A binder for this site on a thiol-disulfide isomerase or thioredoxin from Actinomycetota faced a problem of mixed chemistry. A loop tryptophan and small nonpolar patches of alanine, valine and leucine lay among charged and amide side chains. Covering such a surface means shielding its greasy parts from water while leaving its polar groups either solvated or suitably paired.

The target sequence: MRRCLLGALAGALLLTGCTSGAGAADVADGREFRFVQGTPSGEVIPPAERAAAPEFGGETLDGAPFDSAELDGGIAVLNFWGSWCAPCRVESPQFQEVYAEVRDRGVRFLGVNVKDTDQLARAFEDSSGIEFPSLYDPRGEVALAFRDYPANAIPSTVVLDAQGRVAAVYTGAVQQEDLRAVLDLLMAEEG

The starting design, a 65-residue minibinder: PQFEYIDPDEAYEHYEEFMKKYKDPELRKDYLPFFKSDEDLDEFAEKFKKEFEEFYKAYLEEKNQ

Predicted complex (target, then binder):
Amino acid sequence: MRRCLLGALAGALLLTGCTSGAGAADVADGREFRFVQGTPSGEVIPPAERAAAPEFGGETLDGAPFDSAELDGGIAVLNFWGSWCAPCRVESPQFQEVYAEVRDRGVRFLGVNVKDTDQLARAFEDSSGIEFPSLYDPRGEVALAFRDYPANAIPSTVVLDAQGRVAAVYTGAVQQEDLRAVLDLLMAEEG
Amino acid sequence: PQFEYIDPDEAYEHYEEFMKKYKDPELRKDYLPFFKSDEDLDEFAEKFKKEFEEFYKAYLEEKNQ
Repeated sequence: MRRCLLGALAGALLLTGCTSGAGAADVADGREFRFVQGTPSGEVIPPAERAAAPEFGGETLDGAPFDSAELDGGIAVLNFWGSWCAPCRVESPQFQEVYAEVRDRGVRFLGVNVKDTDQLARAFEDSSGIEFPSLYDPRGEVALAFRDYPANAIPSTVVLDAQGRVAAVYTGAVQQEDLRAVLDLLMAEEG
Repeated sequence: PQFEYIDPDEAYEHYEEFMKKYKDPELRKDYLPFFKSDEDLDEFAEKFKKEFEEFYKAYLEEKNQ
């Protein structure tokens, strides 16, 4: 499903034709965050269909407090990862390269380090040159706030638009070109 | 404890899957888009192998106590 949609990226209109009924979100439970499970990687959710991300908080790997309200007003990339996770290790330098390109345009990156120790996680960040912060979430409490996603199936990535709504979801490693494309589209929405 | 929140069996499965694909001339192509060259992928793989083997050795030693 997601790969079919990705395979059609050369023809952008094919994204709508290849979605297998785009498991439209059931809005009957309007008070809870709901999202189509397995939204194809790289597919941007139309603005009218976006749901607000849950609020969350905690501490960064460096021990600083963090509240999701700090993301308000800007596009955000949330990346769920662990230092022992091979596809996470493949993906992280891609994210750092894109972060370096977009950080001066108000785009925030936030890792969510899960199923890990802070010591191993910090060692990986230092050795890999990662410059954006990560929350330390070893028990998966932030991942649970996003419970309509396979947040413990790492890596996974949630992209928020400037209004704090979920605009894209990736499961598996993300190439920098795909991440750039979704960010460019969201930045264009800002005008 | 160094391993309190980590599932080492899951970590080992991810490591083995990467190494299996990396060593297969056709399957390693799945990783090439993430790297500038075959040499960059080789360097990544050698670093990851070293770091993972140290991690897993420490886990096995702790488990056998």

All structures and binding effects described here were computed, and none was measured.

In the starting model, the binder's opening loop and first helix gathered around target Trp84, while its second and third helices met the region around target Val90. Each trial was made on the best design so far and compared with it. All replacements were in the binder.

## Trial 1: position 31

The replacement p.Tyr31Arg changed a second-helix tyrosine that rested against target Val90. It was predicted to weaken binding severely and was dropped. The variant could not be placed reliably on the target, so its contacts were unknown. A flexible, charged arginine was probably a poor substitute for an aromatic ring beside a nonpolar valine.

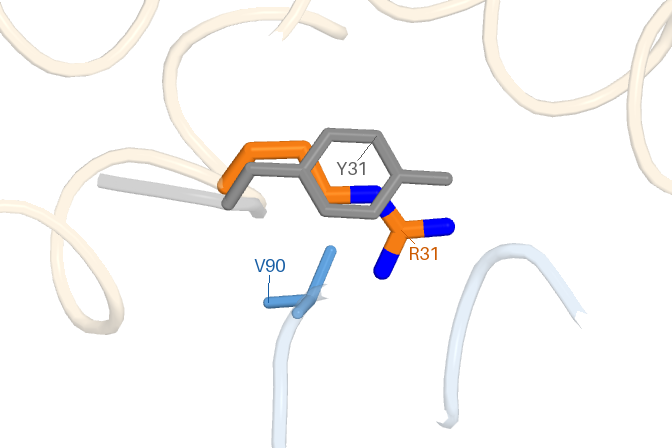
The site of p.Tyr31Arg, with the old side chain in gray, the new one in orange and target Val90 in blue. In every panel, a dashed line is a polar contact in that particular model; some don't hold up in repeat predictions, and the text doesn't count them.

## Trial 2: position 34

Binder Phe34, in the second helix, touched target Val90, Gln94, Ala173, Val174 and Gln175, and its backbone hydrogen-bonded to Gln94. With p.Phe34Ile, the design ranked far worse and was set aside. No dependable arrangement of the complex emerged. Hydrophobicity alone seemed insufficient: isoleucine branches close to the backbone and may have fitted awkwardly where a flat ring had lain.

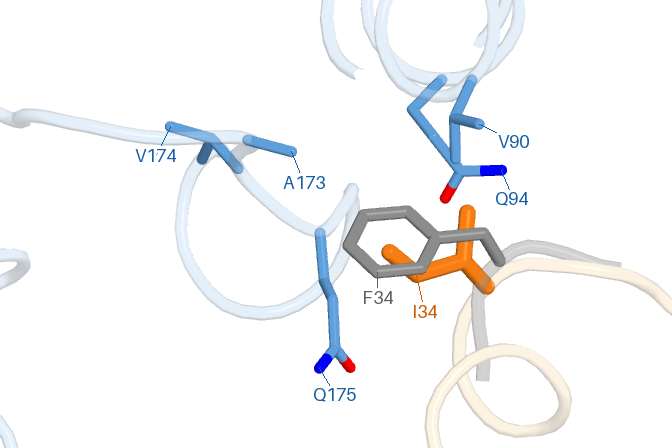
The p.Phe34Ile variant laid onto the earlier pose, with target Val90, Gln94, Ala173, Val174 and Gln175.

## Trial 3: position 6

In the opening loop, p.Ile6Thr replaced an isoleucine nestled against target Trp84, Asp116 and Thr117. The variant greatly underperformed in silico, so isoleucine stayed. Its position on the target was uncertain. Threonine keeps the branched shape but is smaller and carries a hydroxyl, which likely made it a poorer cover for the tryptophan.

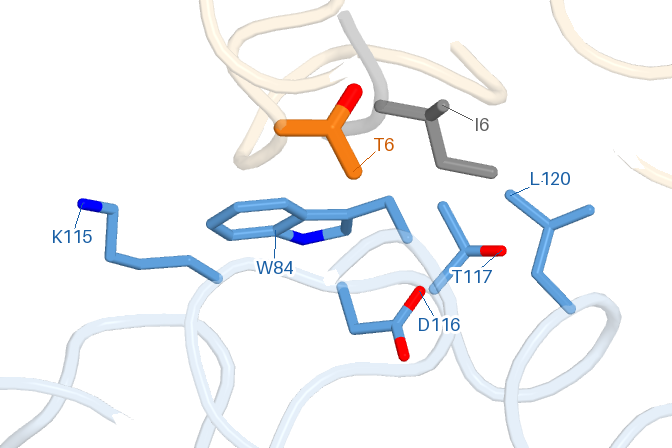
The site of p.Ile6Thr among target Trp84, Lys115, Asp116, Thr117 and Leu120.

## Trial 4: positions 6 and 11

The pair p.Ile6Phe + p.Ala11Leu enlarged that same isoleucine and a first-helix alanine, both neighbours of target Trp84. This design was predicted to bind far worse, and neither replacement was kept. The model offered no trustworthy contacts to inspect. Crowding around the tryptophan was plausible, but the loss could not be assigned to either replacement alone.

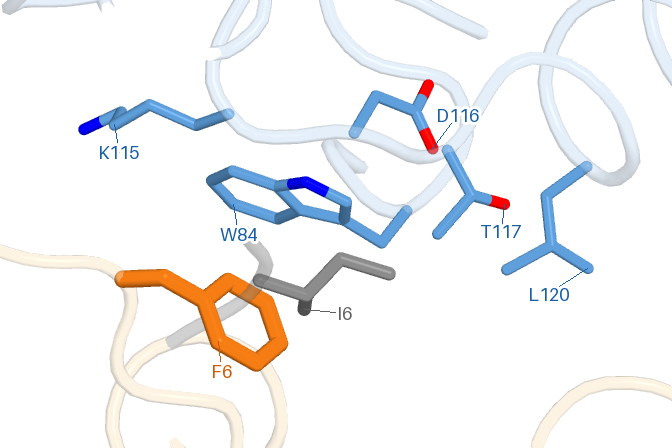
The replacement p.Ile6Phe, with the variant laid onto the earlier pose beside target Trp84, Lys115, Asp116, Thr117 and Leu120.

## Trial 5: position 55

The replacement p.Phe55Met exchanged a third-helix ring that leaned on target Leu120 for a flexible, sulfur-containing chain. It was predicted to boost binding greatly, giving a new best design so far. Binder Met55 still met Leu120, while binder Pro33 lost contact with target Gln175. These contacts did not explain so large a gain, though methionine may have adapted to the leucine more easily than a rigid ring could.

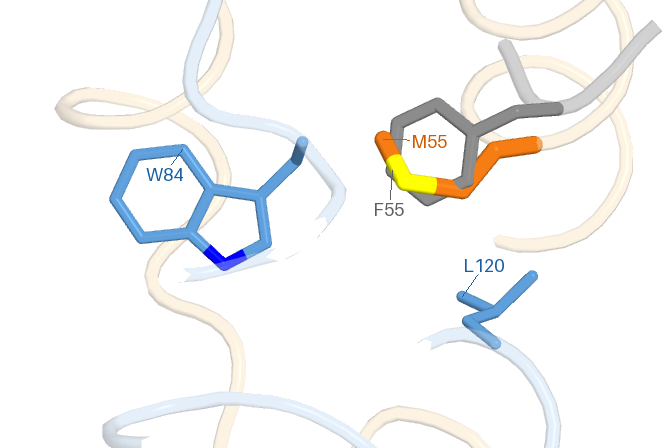
The site of p.Phe55Met with target Trp84 and Leu120.

## Trial 6: position 14

Binder His14, in the first helix, lay against target Trp84 before p.His14Asn put a smaller amide there. The variant ranked better, and Asn14 was carried forward with Met55. The asparagine touched target Trp84 and Cys85 and hydrogen-bonded to the backbone of target Ala86. Binder Phe48 also reached Trp84. The new bond probably helped, since a backbone group that loses water at an interface benefits from another partner.

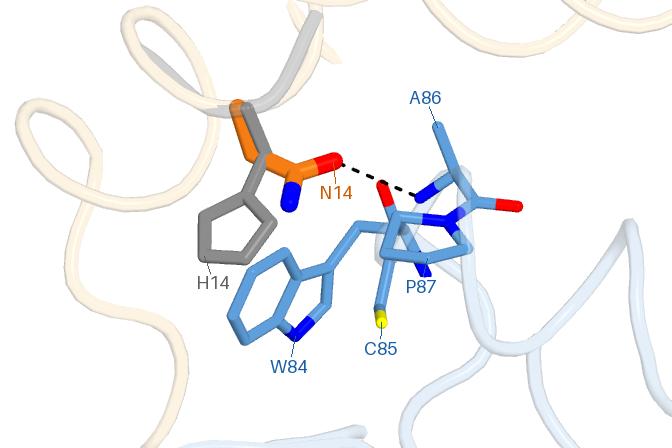
The replacement p.His14Asn, with the old binder laid onto the new pose near target Trp84, Cys85, Ala86 and Pro87.

## Trial 7: position 11

With p.Ala11Ile, a bulky branched side chain took the place of the methyl group facing target Trp84. Predicted binding diminished sharply, and alanine was retained. Ile11 still touched the tryptophan, but the binder shifted, separating its Tyr5 from target Lys115 and its Ile6 from Trp84. The alanine's small size apparently let the surrounding residues approach closely.

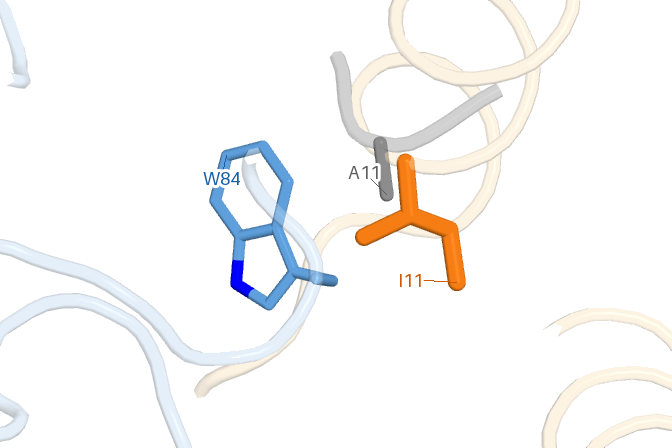
The site of p.Ala11Ile beside target Trp84.

## Trial 8: leucine at position 14

The replacement p.Asn14Leu removed the amide that contacted target Trp84 and Cys85 and bonded to the Ala86 backbone. The design ranked far worse and was discarded. Its docking was too uncertain to interpret. Leucine is close to asparagine in size but its side chain cannot form hydrogen bonds, which suggested that polarity mattered here.

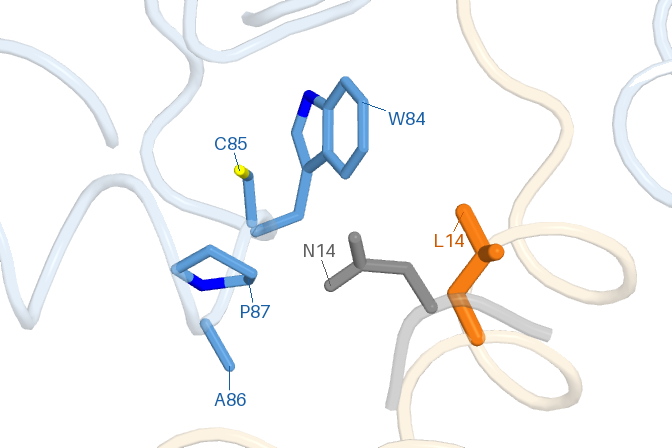
The site of p.Asn14Leu with target Trp84, Cys85, Ala86 and Pro87.

## Trial 9: phenylalanine at position 14

Next, p.Asn14Phe put an aromatic ring in place of the same amide beside target Trp84, Cys85 and Ala86. It was predicted to weaken binding greatly, so Asn14 remained. Phe14 touched only Trp84. Binder Ile6 also parted from target Thr117, binder Phe48 from target Trp84, and binder Met55 from target Leu120. Besides forfeiting the hydrogen bond, the larger ring may have propped the surfaces apart.

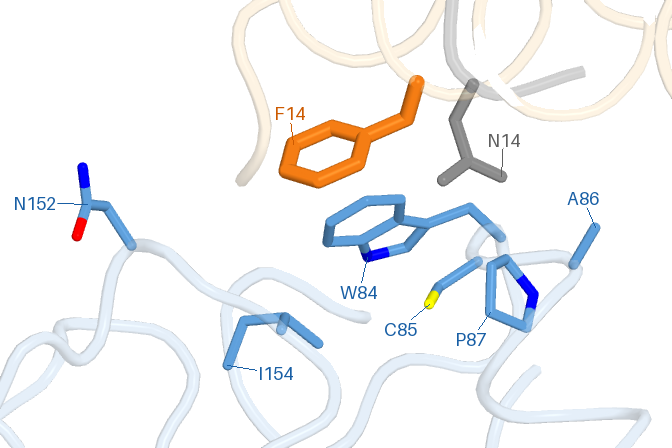
The site of p.Asn14Phe with target Trp84, Cys85, Ala86, Pro87, Asn152 and Ile154.

## Trial 10: positions 10 and 55

The pair p.Glu10Asp + p.Met55Phe shortened a first-helix glutamate, which lay along target Trp84 and formed a salt bridge with target Lys115, and reverted the methionine beside target Leu120. The variant underperformed in silico by a wide margin and was not kept. Asp10 made no lasting contact, and Phe55 met Trp84 instead of Leu120. Binder Pro33 regained target Gln175, while binder Tyr5 lost Lys115. Aspartate may have been too short for the salt bridge, but undoing the favorable methionine could also have accounted for the decline.

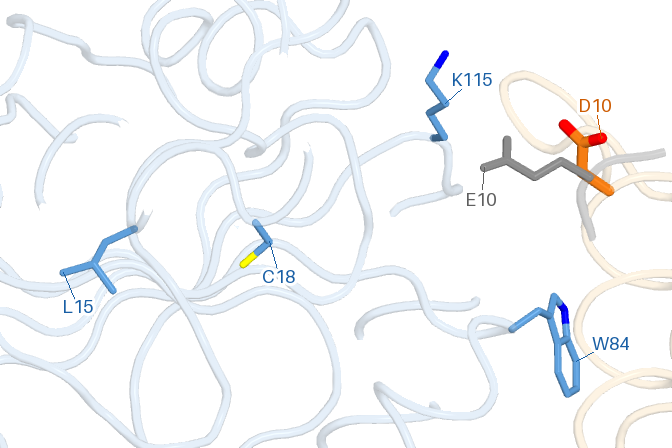
The site of p.Glu10Asp, with target residues including Trp84 and Lys115.

## Trial 11: positions 5 and 59

Two tyrosines changed in p.Tyr5Asp + p.Tyr59Leu. Binder Tyr5, in the opening loop, touched target Lys115, Pro138 and Arg139 and hydrogen-bonded to the arginine, whereas Tyr59, in the third helix, had no persistent target contact. Together the replacements were predicted to strengthen binding, and both entered the best design so far.

Asp5 touched only Pro138, and Leu59 stayed off the interface. Binder Phe3, Glu10 and Phe34 gained close contact with target Leu120, Lys115 and Glu91, respectively, while binder Phe48 left target Trp84. The contacts offered no clear explanation, and this trial alone could not separate the two replacements.

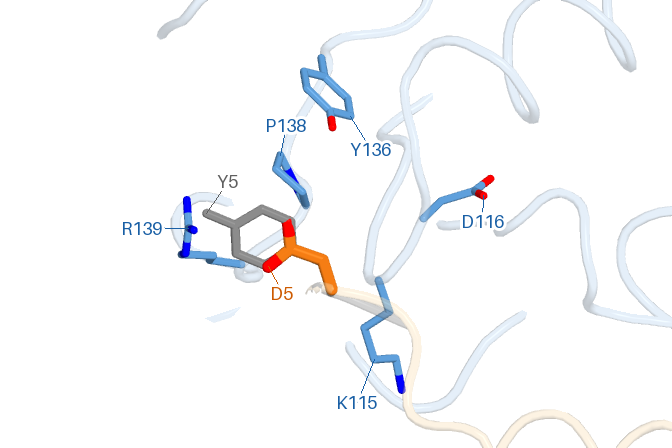
The site of p.Tyr5Asp with target Lys115, Asp116, Tyr136, Pro138 and Arg139.

## Trial 12: position 35

The replacement p.Phe35Tyr added a hydroxyl to a loop phenylalanine that sat against target Val90. The design was predicted to bind worse, and phenylalanine stayed. Tyr35 still reached Val90, but neighbouring binder Phe34 lost contact with target Glu91. The hydroxyl may have been awkward to accommodate in these nonpolar surroundings.

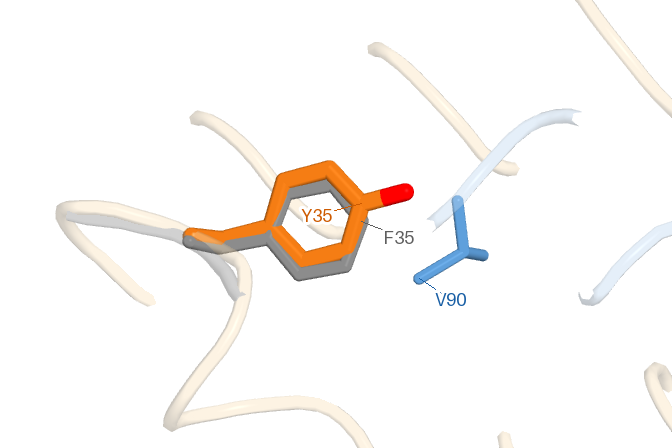
The site of p.Phe35Tyr beside target Val90.

## Trial 13: position 10

A charge reversal, p.Glu10Lys, replaced the glutamate that touched target Trp84 and paired with target Lys115. It ranked far worse and was dropped. Lys10 found no stable partner on the target, and binder Phe3, Ile6 and Phe34 lost target Leu120, Thr117 and Glu91, respectively. New hydrogen bonds from binder Lys47 and Glu51 to target Ser127 did not compensate, nor did contact between binder Met55 and Trp84. The likely cause was the exchange of a salt bridge for repulsion between positive charges.

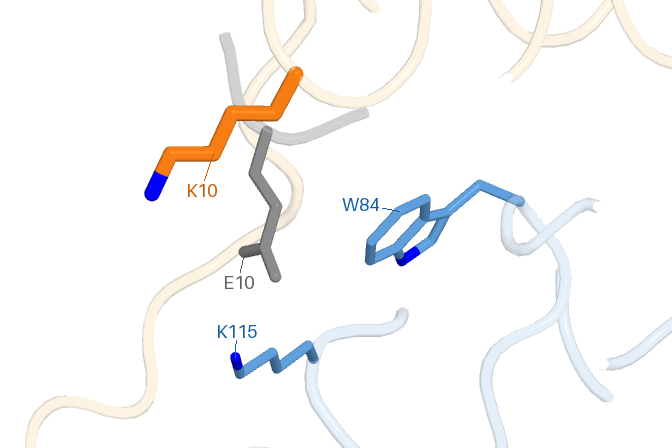
The site of p.Glu10Lys with target Trp84 and Lys115.

## Trial 14: position 34

With p.Phe34Asn, a small amide replaced the ring that now spanned target Val90, Glu91, Gln94, Ala173, Val174 and Gln175. This was predicted to diminish binding, so Phe34 was retained. Asn34 touched Val90 and Gln94 and hydrogen-bonded to the latter, but reached none of the others. Binder Ile6 also lost target Thr117. The polar contact apparently could not make up for the ring's broad coverage.

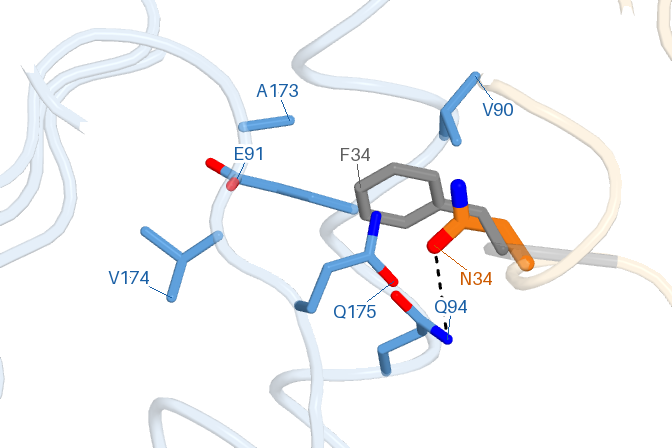
The site of p.Phe34Asn with target Val90, Glu91, Gln94, Ala173, Val174 and Gln175.

## Trial 15: position 5

The reversion p.Asp5Tyr replaced the aspartate resting on target Pro138 while leaving binder Leu59 in place. The variant ranked about the same, and the best design so far kept Asp5. Tyr5 recovered its contacts with target Lys115 and Arg139, including the hydrogen bond, so additional contacts did not guarantee a better prediction. By inference, the gain in trial 11 came mainly from p.Tyr59Leu, perhaps through an effect on the binder's own fold.

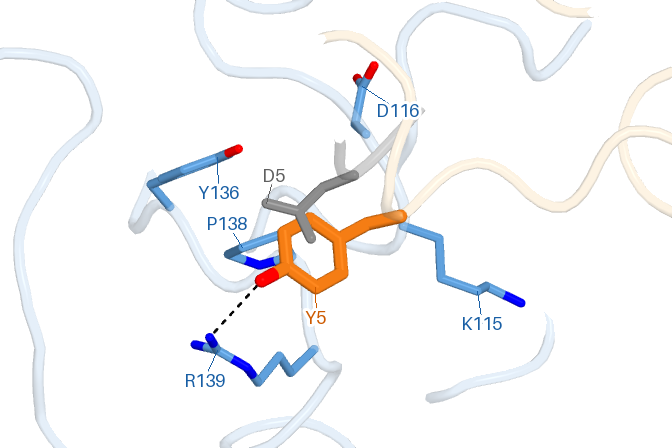
The site of p.Asp5Tyr with target Lys115, Asp116, Tyr136, Pro138 and Arg139.

## The resulting design

The best design overall came from trial 11 and carried p.Tyr5Asp + p.His14Asn + p.Phe55Met + p.Tyr59Leu. It ranked far better than the start, and its interface was predicted with confidence.

Its sequence: PQFEDIDPDEAYENYEEFMKKYKDPELRKDYLPFFKSDEDLDEFAEKFKKEFEEMYKALLEEKNQ

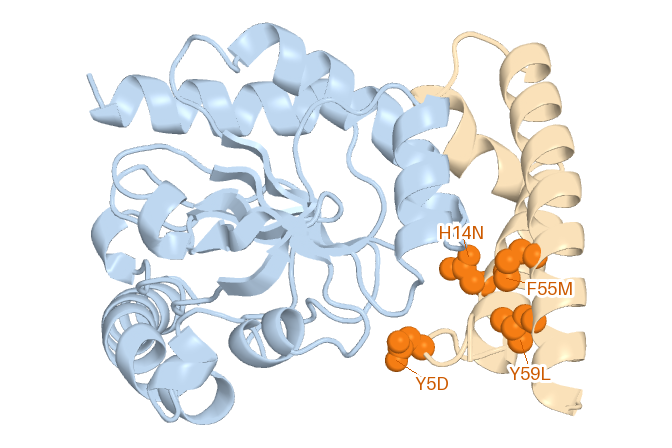
The whole final complex, with the target in pale blue, the binder in pale orange and the side chains that differ from the start as orange spheres.

## What the predictions favored

Around target Trp84, the predictions favored closely fitted binder side chains: a nonpolar isoleucine at position 6, a small alanine at 11, a glutamate at 10 able to reach target Lys115, and an asparagine at 14 bonded to the backbone of target Ala86. Around target Val90 they favored the binder's aromatic Tyr31, Phe34 and Phe35, and beside target Leu120 a flexible methionine at 55. Position 5 accepted aspartate or tyrosine, and leucine at 59 appeared to help indirectly. Binder Phe18, Phe44 and Phe48 together covered target Ala86, Arg89 and Val90, and binder Glu51 formed a salt bridge with Arg89, but none of these was varied.

The replacements to avoid, judging by predicted binding, were those that added bulk at binder position 11, put a nonpolar side chain at 14 or a positive charge at 10, introduced a hydroxyl at 6 or 35, or removed the ring at 31 or 34.